The target is a helix-turn-helix domain-containing protein from Nitrospirota.

Target sequence: MGTAPKSELMTVAETCRYLKITPRTLYRYLRSRQIPAFKLGKEWRFVRSDLEQWIRDRTRSAVSSSTE

Starting antibody Fv, numbered sequentially along each chain: VH: QVQLVQSGAEVKKPGASVKVSCKASGYTFALPFMHWVRQAPGQGLEWMGYIFPRNGDTKYNEKFKGKATMTSDTSASTAYMELSSLRSDDTAVYYCARVNYGYPGLAYWGQGTTVTVSS VL: DIVMTQSPSTLSASVGDRVTITCKASQSVEDDLAWYQQKPGKAPKLLISDASTLQSGVPSRFSGSGSGTEFTLTISSLQPDDFATYFCQQSYSDPWTFGQGTKLEIK

Folding the sequences together gives this model.
């Protein structure tokens, strides 16, 4: 079990910890296709490098949002 | 600066096929889903489906299964939609569009491609 | 499929008016609702996401409200540039669906 190089494939739980969001929020992103992801069988999977780039792209967009 | 630039207008006869392209720039092409939306003359908007360019996964509105085929070429930052067995009721403007990061809603649209099917 | 129904289909109004367009969903879409403006010959422009989140560059006279099955788009003081067709759209469930549109015309 490597700790320094992390797995390139991430689960929902790992992605929630990485993004510091709840599973409810992550499933909202998945439902609206806001986040890069794919299914492996019935399970959602995320590519770590894709998420890192997604964060950078989202930071550049810096769009103001209203609270719901 | 996100831009989506689509291929030019097409005039086709019934039974032909057409392939519309959507070239993207200003973002990491592979990561956002690319959606396709059609608008028949004088009509509202219809969501056709999407492609995830990272791996080629697609989801089609059932209404367009067998009619539309969505593909992408990540090296060219280009998404494609092919319409087969064209009929006159396939006459419409076809848009590519993508969702904004972290917010639902199609924030970026191509200029549209008019496909006209006439005998 | 979730059916999105807009009312009215056509709305005649004058510059300076407050106008409200309603969108009803056949089942709950939570807050996964967007509003678009479209002018003839142009692609739609996203105005509002998540029912009420105003998009960057959209004038503050536009606002959205609602949740679940009923939503409104309000223009507080109509300007000449606002005469267009408006669409709501849900992204809660596949297939994504649009309302039939509301054409806002000069009275």
């Amino acid at each position: 079990m490597g700790t320094a190089p992390k797995s390139e494939l991430m689960t929902v739980a790992e992605t929630c910890r990485y993004l510091k969001i709840t599973p409810r929020t992550l499933y909202r992103y998945l439902r609206s296709r806001q986040i890069p992801a794919f299914k492996l069988g019935k399970e959602w999977r995320f590519v770590r490098s894709d998420l890192e780039q997604w964060i950078r792209d989202r930071t550049r967009s810096a769009v103001s949002s209203s609270t719901e | 600066q996100v831009q989506l630039v689509q291929s030019g207008a097409e005039v086709k006869k019934p039974g032909a096929s057409v392939k519309v392209s959507c070239k993207a720039s200003g973002y990491t092409f592979a990561l956002p889903f690319m959606h396709w939306v059609r608008q028949a003359p004088g009509q509202g908007l219809e969501w056709m489906g999407y492609i995830f360019p990272r791996n080629g996964d697609t989801k089609y509105n059932e209404k367009f299964k067998g009619k539309a085929t969505m593909t992408s070429d990540t090296s060219a930052s280009t998404a494609y939609m092919e319409l087969s067995s064209l009929r006159s009721d396939d006459t419409a403007v076809y848009y590519c569009a993508r969702v904004n990061y972290g917010y639902p809603g199609l924030a970026y649209w191509g200029q549209g491609t008019t496909v006209t099917v006439s005998s | 499929d979730i059916v999105m129904t807009q009312s009215p289909s056509t709305l005649s109004a004058s510059v300076g008016d407050r106008v409200t367009i309603t969108c009803k969903a056949s089942q709950s879409v939570e807050d996964d609702l967007a509003w678009y403006q479209q002018k003839p010959g142009k692609a739609p422009k996203l105005l509002i996401s998540d029912a009420s989140t105003l998009q960057s560059g959209v004038p503050s006279r536009f606002s959205g409200s609602g949740s679940g099955t009923e939503f409104t788009l309000t223009i507080s003081s109509l300007q000449p540039d606002d005469f267009a067709t408006y669409f709501c759209q849900q992204s809660y469930s596949d297939p994504w669906t649009f309302g039939q549109g509301t054409k806002l015309e000069i009275k």

All structures and outcomes described here are computational predictions about the binding interface, not measurements.

The first mutant, VH V99L, is predicted to bind about as well as the starting design. In CDR-H3, valine only grazes target S32, R33 and Q34, whereas the longer leucine rests against Q34. The closer contact brings no evident benefit, and valine stays.

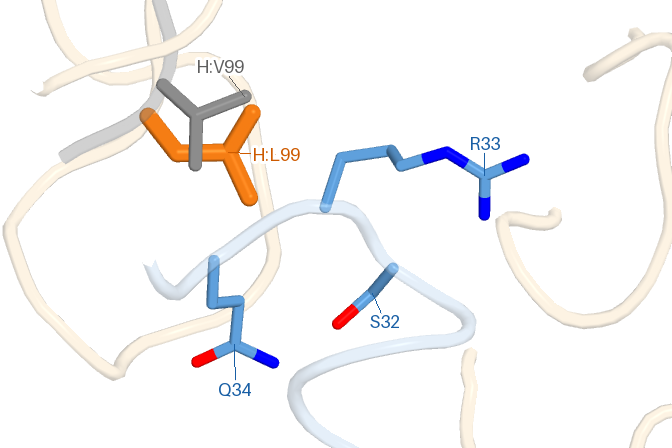
VH V99L beside target S32, R33 and Q34, with the old side chain gray, the new one orange and target residues blue. Only one of the repeated predictions is pictured each time, with dashes for its possible hydrogen bonds; the discussion ignores those that don't recur across predictions.

For VL T53I, the prediction suggests little change in affinity. Neither side chain at this CDR-L2 position holds a steady contact with the target. Elsewhere, VH H35 meets target R33 and VH G102 gains a backbone hydrogen bond to target Q34, without apparent advantage. Threonine stays.

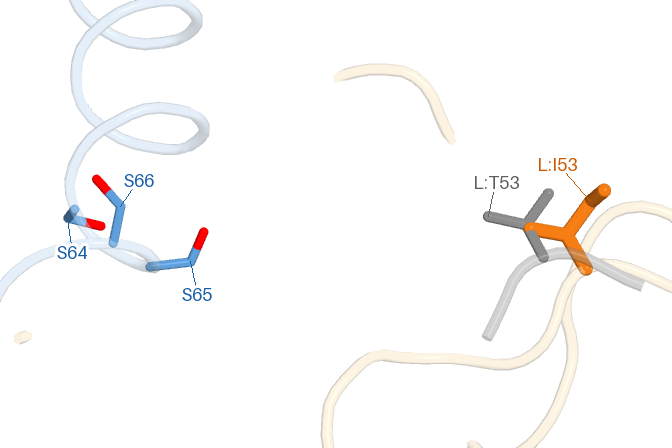
VL T53I with target S64, S65 and S66.

The computed effect of VH G102I on binding is an improvement. Glycine, in CDR-H3, only brushes the target. With isoleucine, the residue makes a backbone hydrogen bond to target Q34 and lies against helical S61 and A62, while VH Y101 gains a backbone hydrogen bond to target R58. The branched side chain probably fills space that glycine leaves empty. This becomes the best design so far.

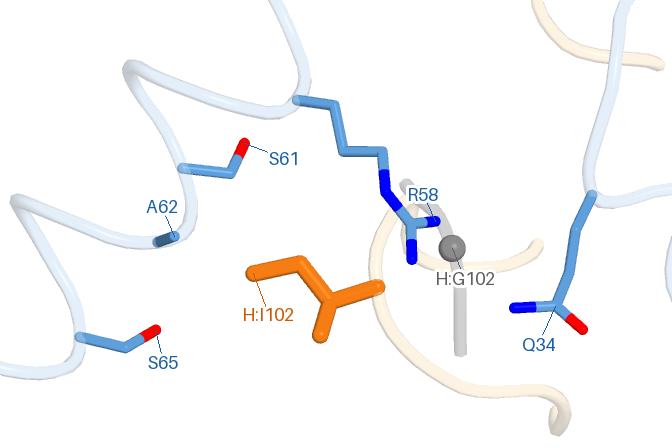
VH G102I with target Q34, R58, S61, A62 and S65.

In silico, the affinity of VL Y92R is on par with the best design so far. Both side chains at this CDR-L3 position lean on target R31, but arginine brings like charges together, and the salt bridge from VL E30 to R31 disappears. The contacts do not explain why this costs so little. Tyrosine is retained.

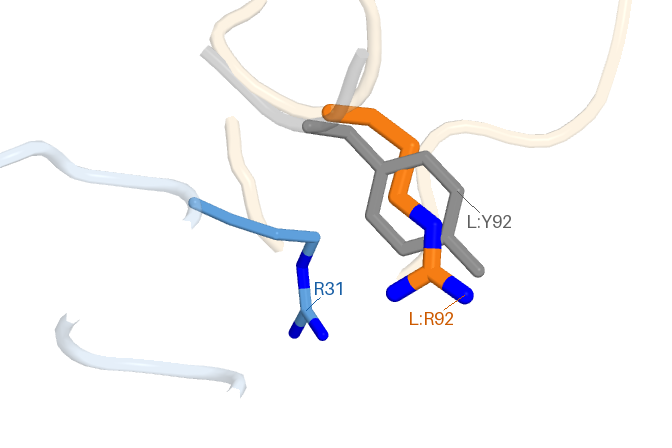
VL Y92R with target R31.

Built from the best design so far, VH N100G is predicted to be the stronger binder and is carried forward. Asparagine skims target Q34, and glycine has no steady contact. Its CDR-H3 neighbors also give up contacts, including the hydrogen bond from VH Y101 to target D57. Glycine may relieve strain in the loop, but the contacts do not account for the gain.

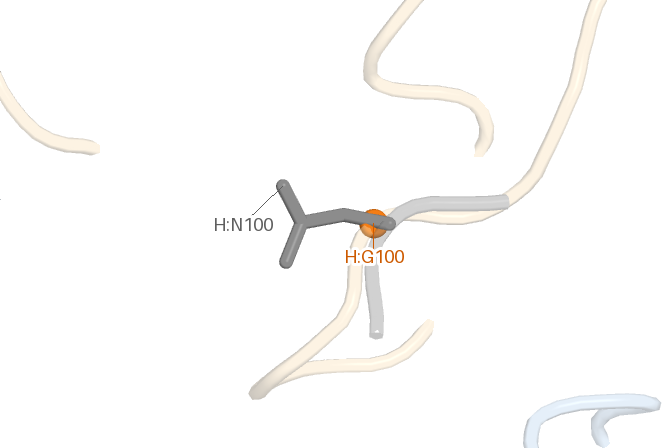
VH N100G, with no target residue near enough to draw.

For VH L31Y, the prediction signals a large loss of affinity. Leucine, in CDR-H1, nestles among target P36, D50, Q53 and W54. Tyrosine keeps these partners and hydrogen-bonds to target D57, but VH T28 loses its own bond to D57, and VH I102 leaves target R58. The bulky ring may unsettle its surroundings. Leucine stays.

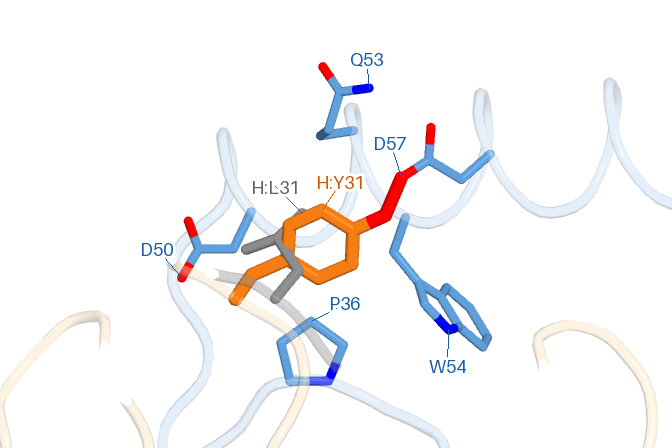
VH L31Y with target P36, D50, Q53, W54 and D57.

Judged against the best design so far, VH R54K reduces predicted binding. Either side chain at this CDR-H2 position forms a salt bridge with target D50. VL D32 gains a bridge to target R28, but VH L31 and I102 lose touch with target W54 and R58, respectively. Arginine is kept; its broad guanidinium group may hold a geometry that lysine cannot.

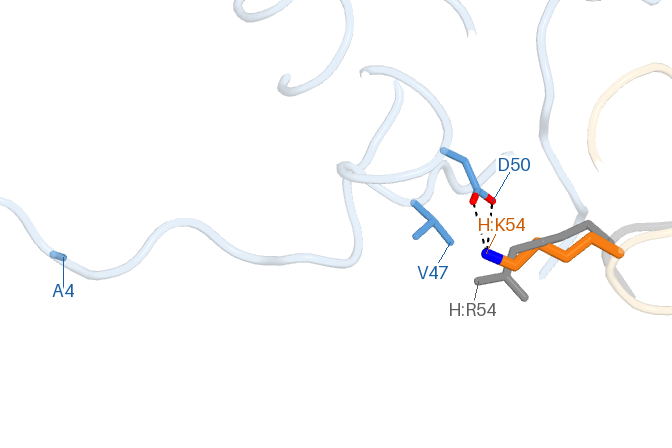
VH R54K with target A4, V47 and D50.

The computed affinity of VH L31N falls far below that of the best design so far. Asparagine touches target D50 and hydrogen-bonds to its backbone, but gives up leucine's contacts with P36, Q53 and W54. VH T28 also loses its bond to target D57. A small polar group apparently cannot replace leucine's nonpolar surface, and the swap is dropped.

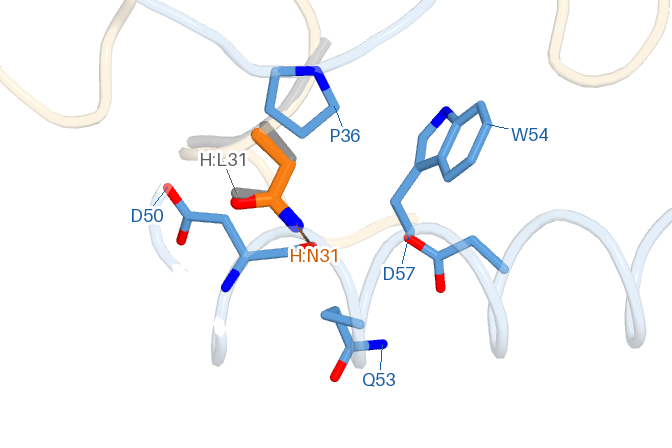
VH L31N with target P36, D50, Q53, W54 and D57.

The VH F52W mutant is modelled as a much weaker binder than the best design so far. Both rings reach from CDR-H2 to target P36, A37 and F38, but with tryptophan, VH L31 loses contact with target P36 and W54. Since the two positions share P36, the larger ring may crowd leucine out. Phenylalanine remains.

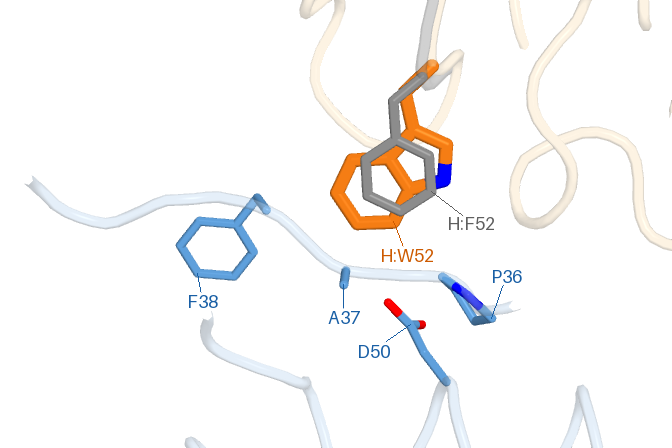
VH F52W with target P36, A37, F38 and D50.

For VH L31F, the prediction points to a steep drop in affinity. Phenylalanine retains target P36, D50 and Q53 but misses W54, and VH I102 parts from target R58. Taken with tyrosine and asparagine, this suggests a site that selects for aliphatic shape as well as nonpolar character. Leucine again stays.

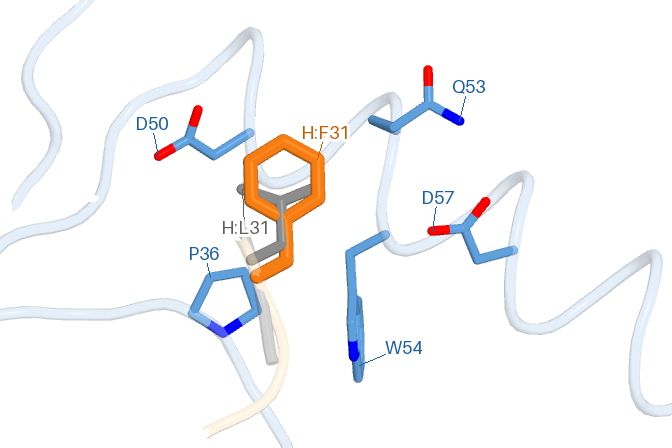
VH L31F with target P36, D50, Q53, W54 and D57.

Judged against the best design so far, VH P32Q improves predicted binding and is adopted. Proline makes no lasting contact, and glutamine only grazes target W54, while VH L31 loses W54 and VH I102 loses target A62. These contacts leave the gain unexplained, although removing proline may let the CDR-H1 backbone settle more comfortably.

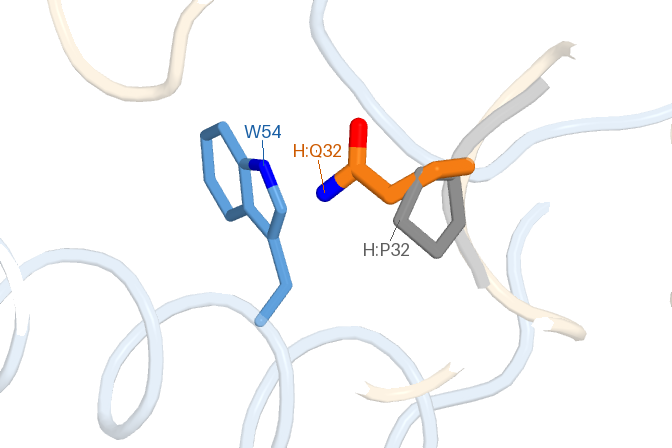
VH P32Q with target W54.

When VH R54K is tried on this new background, computed affinity declines. Lysine preserves the salt bridge to target D50, but nearby VH F52 slips from target A37. Positive charge alone seems insufficient in either background, and arginine is retained.

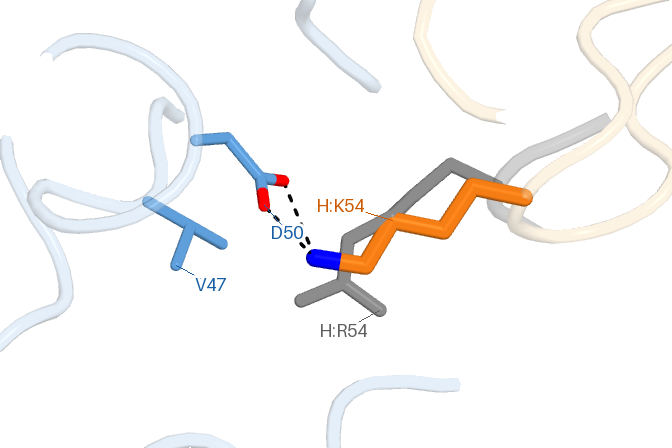
VH R54K with target V47 and D50.

Made from the best design so far, VH I102T is expected to be the weaker binder. The backbone hydrogen bond to target Q34 survives, but threonine lacks isoleucine's contact with target R58, and VH F52 loses target A37. As with glycine, the likely shortfall is nonpolar bulk against the helix. Isoleucine stays.

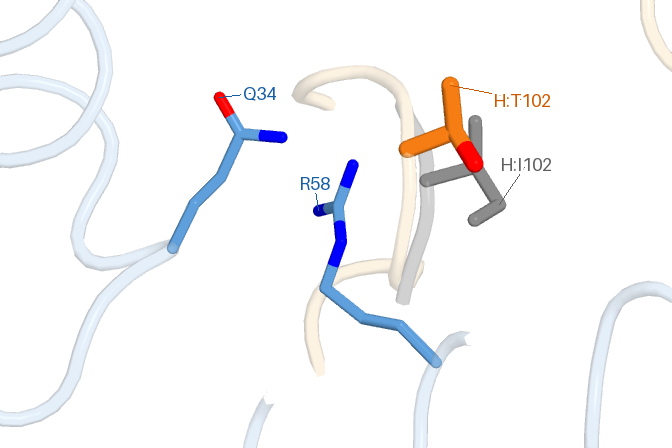
VH I102T with target Q34 and R58.

For VH Q32E, the prediction indicates a loss of affinity. Where glutamine brushes target W54, glutamate forms a salt bridge with target R58 but also approaches the like-charged D57. VH R98 ends up near target R58, and VH L31, F52 and I102 each shed packing. Repulsion and poorer fit plausibly outweigh the new bridge, so glutamine is kept.

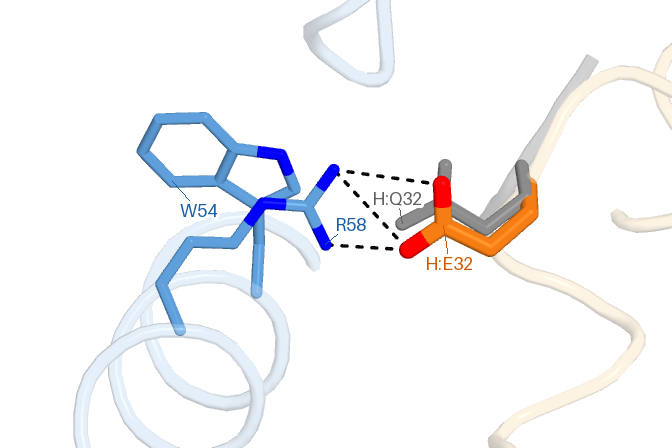
VH Q32E with target W54 and R58.

The modelled effect of VL S91D is stronger binding than the best design so far. Serine, in CDR-L3, scarcely reaches target R31, whereas aspartate forms a salt bridge with target R28. VH P104 and VL D32 also close against R28, while VL E30 and Y92 release R31. An added carboxylate appears to suit this arginine-rich helix, and the swap is carried forward.

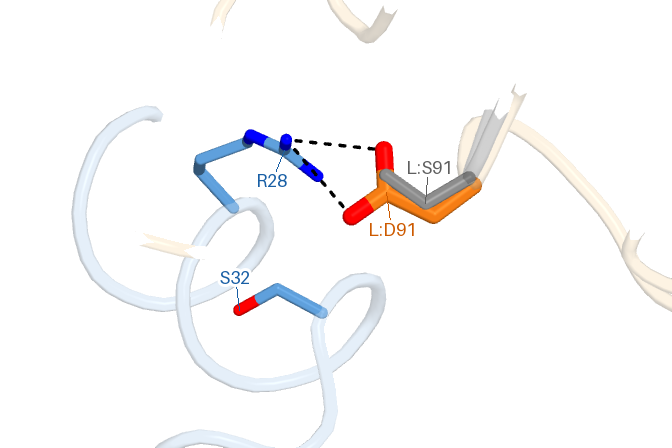
VL S91D with target R28 and S32.

In silico, VH P104A roughly matches the best design so far in affinity. Proline, in CDR-H3, rests on target R28 and Q34, while alanine only skims S32 and Q34. VH V99 now sits against target Q34, which may compensate. Proline remains.

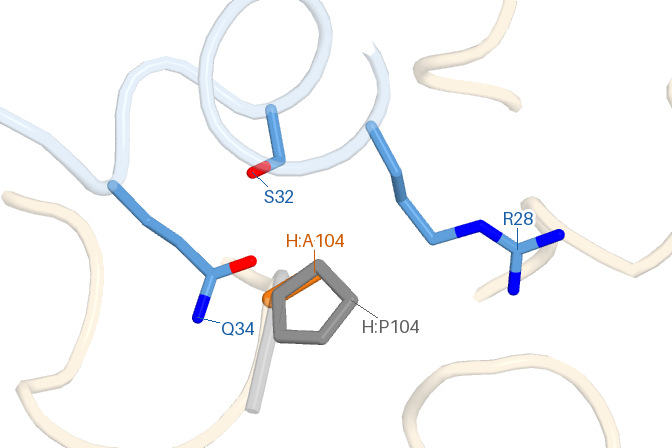
VH P104A with target R28, S32 and Q34.

The VH V99K mutant is predicted to bind far more weakly than the best design so far. Like valine, lysine lightly touches target S32, R33 and Q34. Hydrogen bonds appear elsewhere, but VH H35, F52 and I102 lose their packing against target R33, A37 and R58, respectively. Because leucine is tolerated here, positive charge near target R33 is a plausible cause. Valine stays.

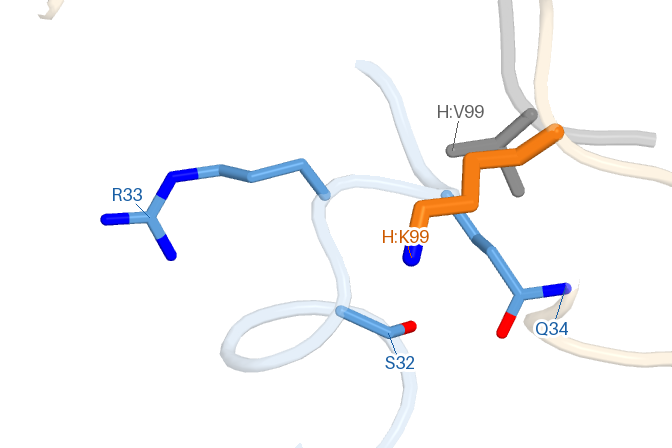
VH V99K with target S32, R33 and Q34.

For VH Y103R, the prediction suggests essentially unchanged affinity. Both side chains make only glancing contact with target Q34, so this CDR-H3 position seems to contribute little directly. Tyrosine is retained.

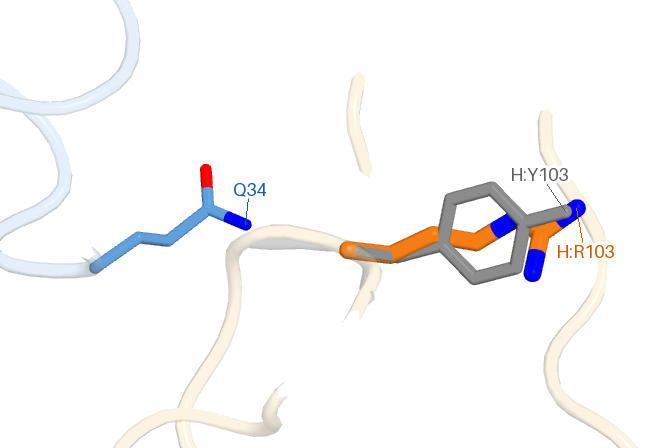
VH Y103R with target Q34.

The best design overall carries VH P32Q + N100G + G102I and VL S91D. It is predicted to bind far better than the start, and its interface is modelled with confidence.

Final sequence: VH: QVQLVQSGAEVKKPGASVKVSCKASGYTFALQFMHWVRQAPGQGLEWMGYIFPRNGDTKYNEKFKGKATMTSDTSASTAYMELSSLRSDDTAVYYCARVGYIYPGLAYWGQGTTVTVSS VL: DIVMTQSPSTLSASVGDRVTITCKASQSVEDDLAWYQQKPGKAPKLLISDASTLQSGVPSRFSGSGSGTEFTLTISSLQPDDFATYFCQQDYSDPWTFGQGTKLEIK

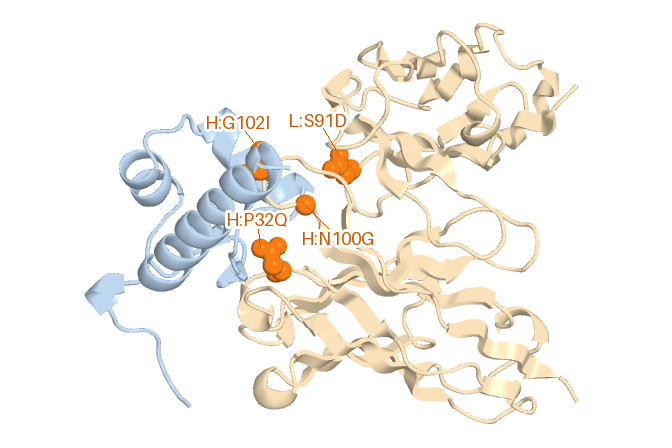
The final complex, with the target pale blue, the binder pale orange and side chains that differ from the start as orange spheres.

Against this target, the predictions favor acidic VL residues facing the target's arginines. VL D32, D50 and D91 pair with target R28, VL D32 also with R31, and VL D94 with R33. The rings of VH F33, H35 and Y50 and VL W96 gather around target R33.

Around target P36 and the following helix, they favor a closely sized fit: leucine at VH 31, phenylalanine at VH 52, and arginine at VH 54 opposite target D50. VH T28 and Y101 engage target D57, while isoleucine at VH 102 supplies nonpolar bulk. Glutamine at VH 32 and glycine at VH 100 help with little direct contact, perhaps through loop conformation.

They disfavor aromatic rings or asparagine at VH 31, tryptophan at VH 52, lysine at VH 54 or 99, threonine at VH 102 and glutamate at VH 32. A new hydrogen bond or salt bridge is best judged together with the packing gained or lost around it.